Side-chain changes in a minibinder against MJ1213

The target is MJ1213, an uncharacterized protein from Methanocaldococcus jannaschii: MKDRKILNEILSNTINELNLNDKKANIKIKIKPLKRKIASISLTNKTIYINKNILPYLSDEEIRFILAHELLHLKYGKYHINEFEEELLFLFPNKEAILINLINKLHQKK

The starting design is a 91-residue minibinder: MEEKILSLFEKIINEPLSSKQIWALLYEIFKLYEKAQKDPKEEKLKKALKQAQFLEFMFGIILDDDGETNDDIKEKAKNFYLKFKEALKNQ

In silico complex, binder last:
């Protein structure tokens, strides 16, 4: 089971990897139920929401990927522009395998 | 295989479906994607799915800020579907 301390540690490390330290003071993680999403970000609230029902089944690597994806929206905006996708692929060359695992976990927990 | 994928997207876009039904269809499309990736005879389909950015579509469904409602999902599906049809024509 992941606790809040582990989530915040992964978040801090991911902010550092993405060179977003000037924005880190405003970013929070909240855990709540979501209908069809594993996670989302509110740029207005500076909050990453993680699906309460899926979180117990996520590996640390999957959480790191999820946080990186949401934080890249803070860096590049809502669109998946080339720089977004290139930076994500550089950090996670295995993103297809990550997608497969995430989709299957979401399917099992709907 | 491409005709099945197109048909499933058309159902998502055009039919009044529940959230559970839409997810079942998306999951079926994803399983066809996995099958296509493993099949050397499906190179045309694999190229079209990559060109239309299938992985990015699926990540958007599960991780992006929008897509909370059935209408949001249908809009994303329609946008991908149009890109996929165009990509298929270019193969």

The site on the target includes a hydrophobic helical face (L99, I100, I103, L106), a basic loop (R36, K37) leading into a strand (A39 to S42), and a patch where F65 and I66 meet polar H69 and E70. The binder approaches mainly with helix 2, helix 4 and the loop after helix 4. All structures and outcomes here come from prediction, not measurement.

Each trial mutates the baseline, the best binder so far. Target residues are labelled as such; all others are the binder's.

Trial 1. In this model, Y27F appears to leave the binder worse at binding the target. On helix 2, Y27 lies against target I103 and H107 and hydrogen-bonds to target N104. Phenylalanine keeps the packing and adds target L106, but lacks the bonding hydroxyl. Y33 also loses target E96. These losses may explain the decline, although K31 picks up target N104. The baseline stays.

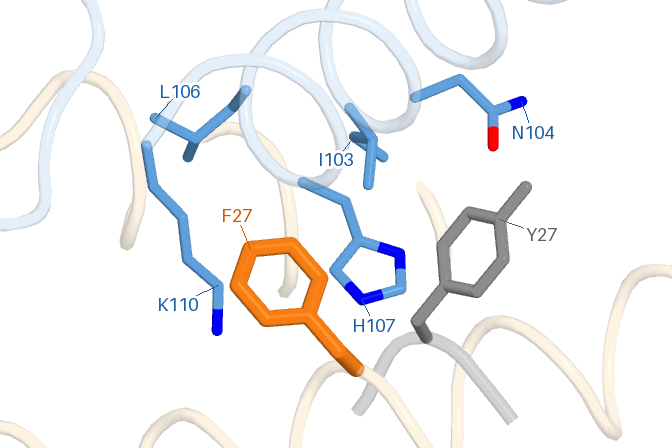
Y27F, with the old side chain gray, the new one orange, and target I103, N104, L106 and H107 blue. Throughout, dashed lines are the polar contacts of just the one model drawn; the discussion ignores those that don't recur across predictions.

Trial 2. When Y27H + I61E + L63V is applied, binding is expected to weaken. H27 bonds to target H107 but gives up target I103 and N104, while E61 keeps the backbone bond to target K37. In the loop, L63 nestles among target I38, A39, I66 and H69, whereas the shorter valine only grazes this patch. Lost packing is a plausible cause, and the set is discarded.

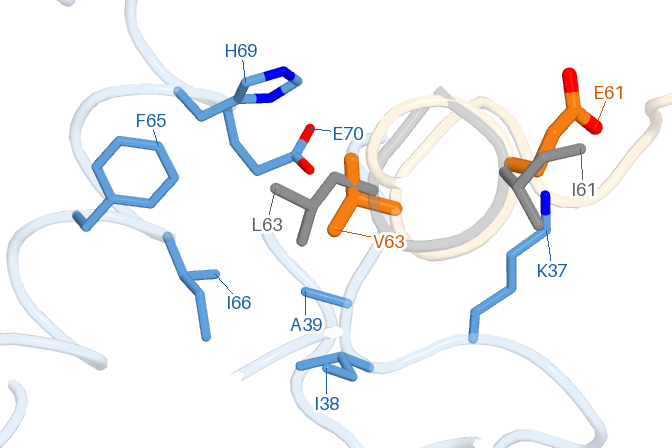
L63V + I61E with target K37, I38, A39, I66 and H69.

Trial 3. F59T: predicted binding improves slightly over the baseline. On helix 4, F59 touches target F65, K95 and L99; threonine keeps target L99 and meets target H69. A smaller, polar residue may suit this partly polar spot, though E34 also gains a bond to target N104. T59 is carried forward.

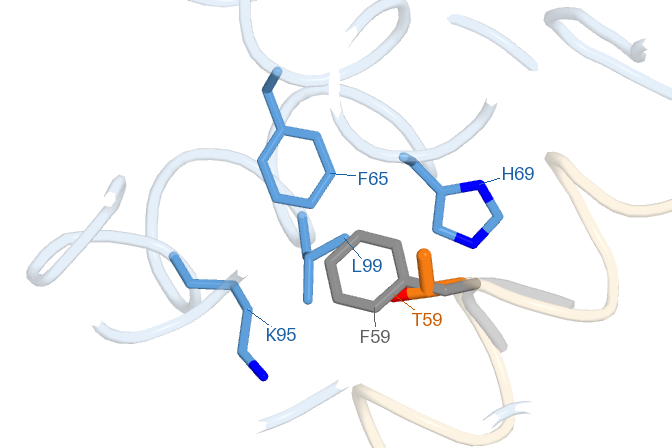
F59T with target F65, H69, K95 and L99.

Trial 4. The W23Y + Y33H + L63S variant is one to drop, predicted to bind worse. Y23 stays against target R36 and adds a bond to target K37, but H33 loses the tyrosine's contact with target I100. S63 exchanges leucine's packing for hydrogen bonds to target H69 and E70. The new bonds seem not to repay the lost nonpolar contact.

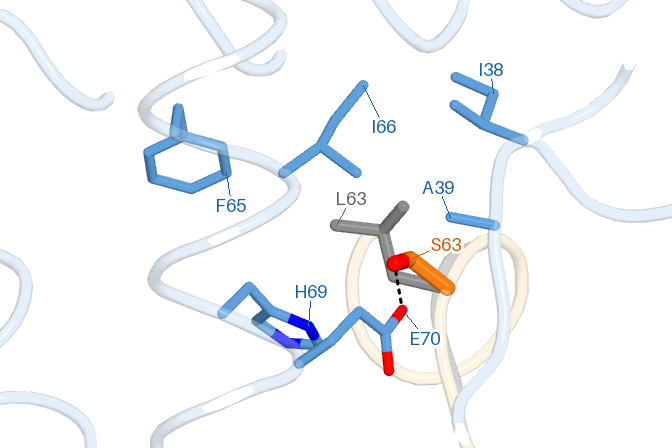
L63S with target I38, A39, I66, H69 and E70.

Trial 5. In this model, Y33W + L55W + L63Q appears to make a poorer binder. W33 adds target E96, and W55 spreads from target E96 onto target F65, L88, K95 and L99. Q63 bonds to target I66, H69 and E70 but leaves target I38 and A39. Burying a polar amide may be costly, but the contacts do not clearly explain the result. Nothing is kept.

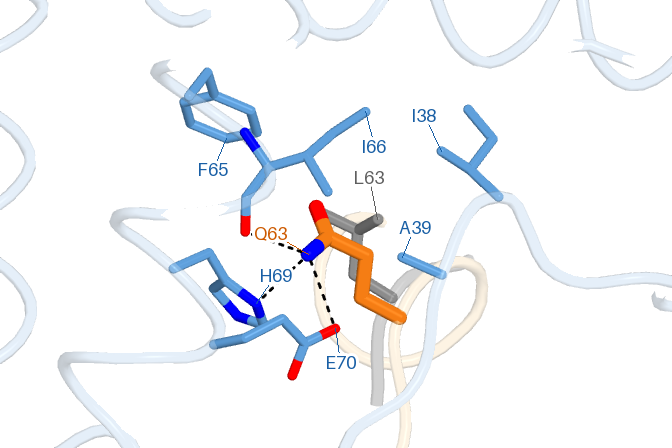
L63Q with target I38, A39, I66, H69 and E70.

Trial 6. With K31N + Y33T + M58W applied, modelled binding should stay about the same. Position 31 remains peripheral, T33 loses target I100, and W58 rests on target I103 just as methionine does. The larger ring finds no new partner, and the baseline stands.

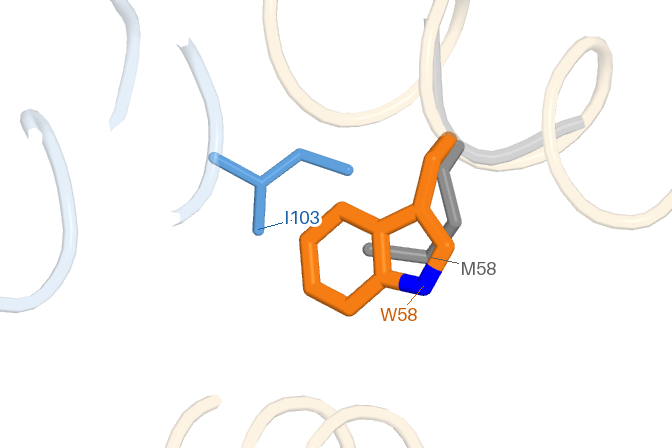
M58W with target I103.

Trial 7. D64G + D65I + D66E: predicted binding improves over the baseline. D64 bonds to target K37, H73 and H80, while D65 and D66 hardly reach the target. In the variant, G64 and E66 both pair backbone to backbone with target I41. I65 lies against target L43, H73 and K78, and E66 against target S42 and Y49. Glycine's flexibility may let the loop settle along the strand, but credit belongs to the set. All three are carried forward.

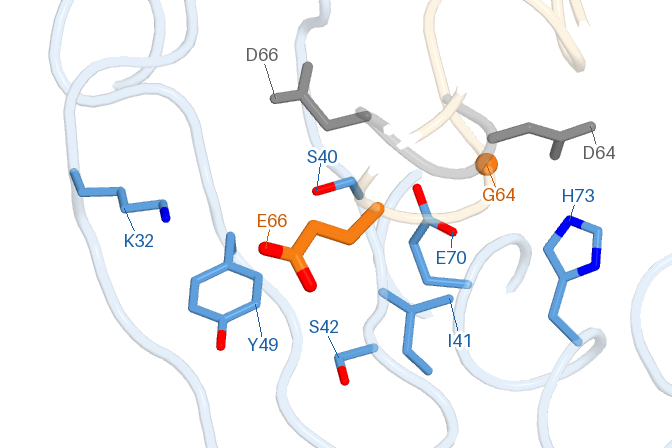
D64G + D66E with target S40, I41, S42, Y49, E70 and H73.

Trial 8. The S19H + W23Y + L63T variant is dropped, as it is computed to bind worse. H19 touches target R36 without serine's hydrogen bond, and Y23 bonds to target K37 where tryptophan leans on it. T63 bonds to target H69 but loses target I38, A39 and I66. Reduced packing at 63 is again a suspect, though it is not isolated here.

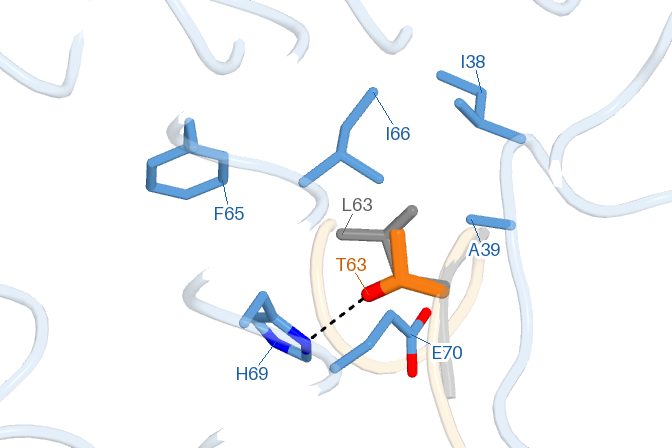
L63T with target I38, A39, I66 and H69.

Trial 9. In this model, E68D appears to leave binding no better or worse. The shorter aspartate loses glutamate's packing against target K37 but preserves the salt bridge, suggesting that length matters little at this loop position. The baseline retains E68.

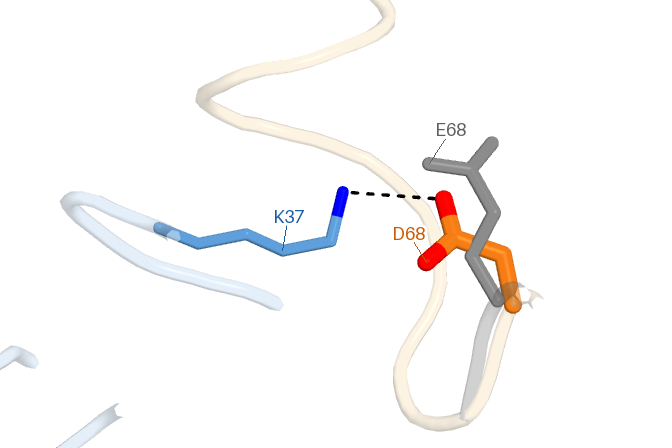
E68D with target K37.

Trial 10. When W23Y + L63N + E66D is applied, predicted binding persists roughly unchanged. Y23 keeps target R36 but loses target K37. N63 leaves target I38 and A39, yet both touches and bonds to target I66 and H69. D66 keeps the strand pairing and adds a bond to target S40. Gains may offset losses, so leucine at 63 appears replaceable in some settings. The baseline stays.

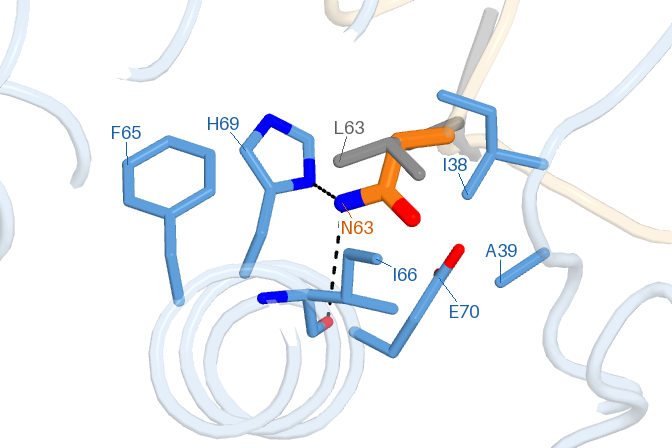
L63N with target I38, A39, I66, H69 and E70.

Trial 11. I62S: computed binding deteriorates versus the baseline. At the end of helix 4, I62 sits against target L102, I103 and L106. Serine keeps the backbone bond to target I38 and touches that residue, but loses the helical face. This single mutation suggests that the hydrophobic side chain matters in its own right, and I62 stays.

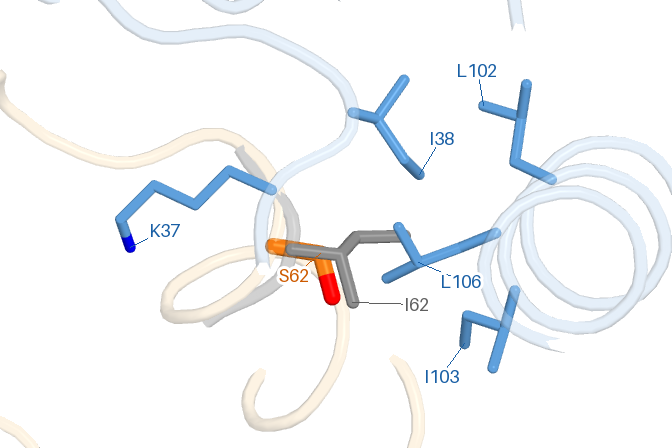
I62S with target I38, L102, I103 and L106.

Trial 12. The L63S variant is set aside, predicted to bind slightly worse. Serine bonds to target H69 and E70 in place of leucine's packing against target I38, A39, I66 and H69. Neighbouring I62 also loses target L102 and I103. The polar bonds seem to recover much, but not all, of what leucine provides.

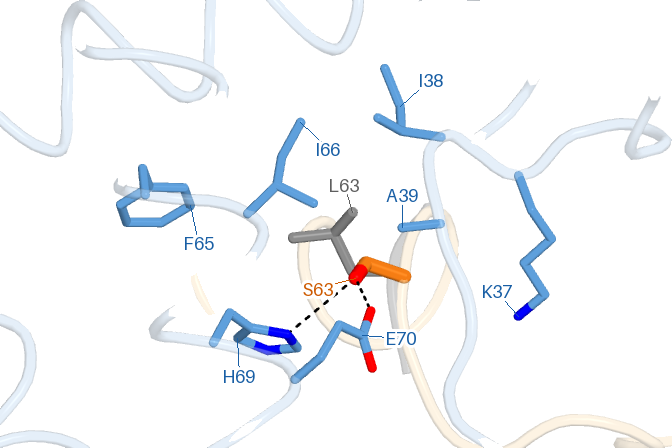
L63S with target K37, I38, A39, I66, H69 and E70.

Trial 13. In this model, W23D + Y27S + L55R appears to leave binding far worse. D23 forms a salt bridge with target R36, and R55 with target E96, partners their predecessors simply rest against. S27 still touches target H107. However, helix 2 loses two aromatic rings, S19 its bond to target R36, and F30 its contact with target I100. Salt bridges probably cannot replace that much packing surface. The set is discarded.

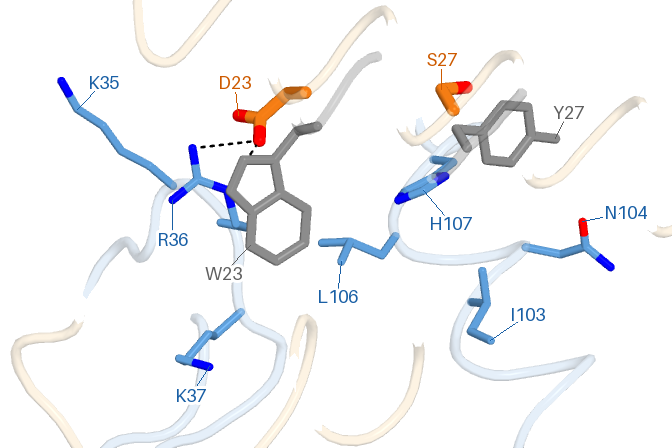
W23D + Y27S with target R36, K37, I103, L106 and H107.

Trial 14. Y27F + K31D + T59E: predicted binding improves over the baseline. E59 keeps threonine's contacts with target F65, H69 and L99, adding a hydrogen bond to target H69 and a salt bridge to target K95, despite the nearby negative charge of target E85. F27 extends from target H107 to target I103 and L106, while position 31 remains peripheral. Unlike in trial 1, the baseline's Y27 has no bond to target N104 to lose, which may make phenylalanine acceptable. The individual effects are not separated, and all three mutations are kept.

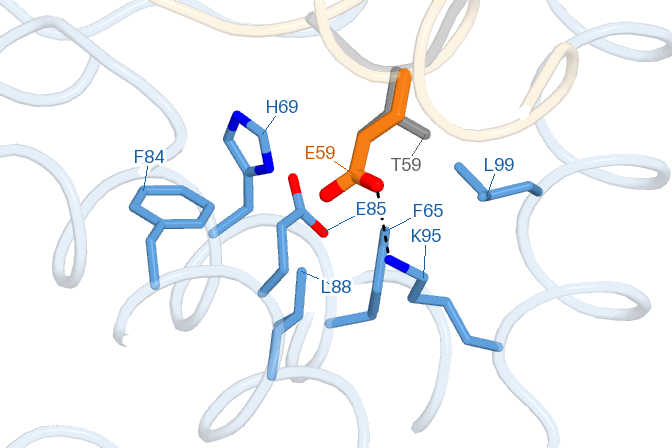
T59E with target F65, H69, E85, K95 and L99.

The best design carries Y27F + K31D + F59E + D64G + D65I + D66E and is predicted to bind far better than the start, with a confidently modelled interface: MEEKILSLFEKIINEPLSSKQIWALLFEIFDLYEKAQKDPKEEKLKKALKQAQFLEFMEGIILGIEGETNDDIKEKAKNFYLKFKEALKNQ

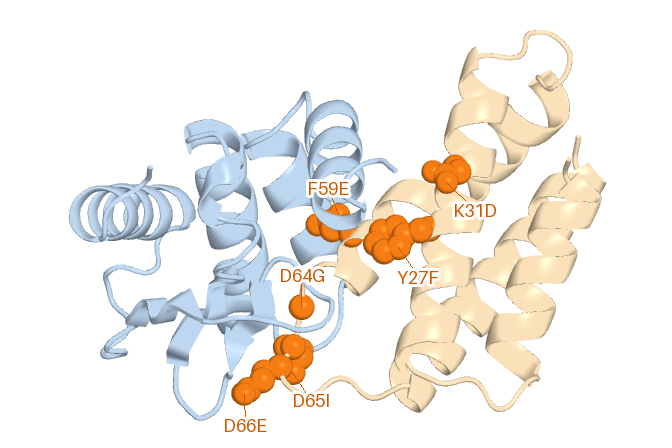
The final complex, with the target pale blue, the binder pale orange, and side chains that differ from the start as orange spheres.

The predictions favor a binder that covers the target's helical face with hydrophobic side chains, particularly I62, accompanied by F30, M58 and an aromatic ring at 27. Another aromatic ring, at 23, lies against target R36. Position 59 appears to suit a polar residue, with glutamate reaching both target H69 and K95. In the loop, the predictions favor leucine at 63 and the combination of G64, I65 and E66 along the target strand, while either acidic residue at 68 can pair with target K37.

They disfavor serine at 62 and, more mildly, at 63, as well as removing the hydroxyl at 27 while it bonds to target N104. Above all, they warn against trading several large packing side chains for small or charged ones, even when new salt bridges appear.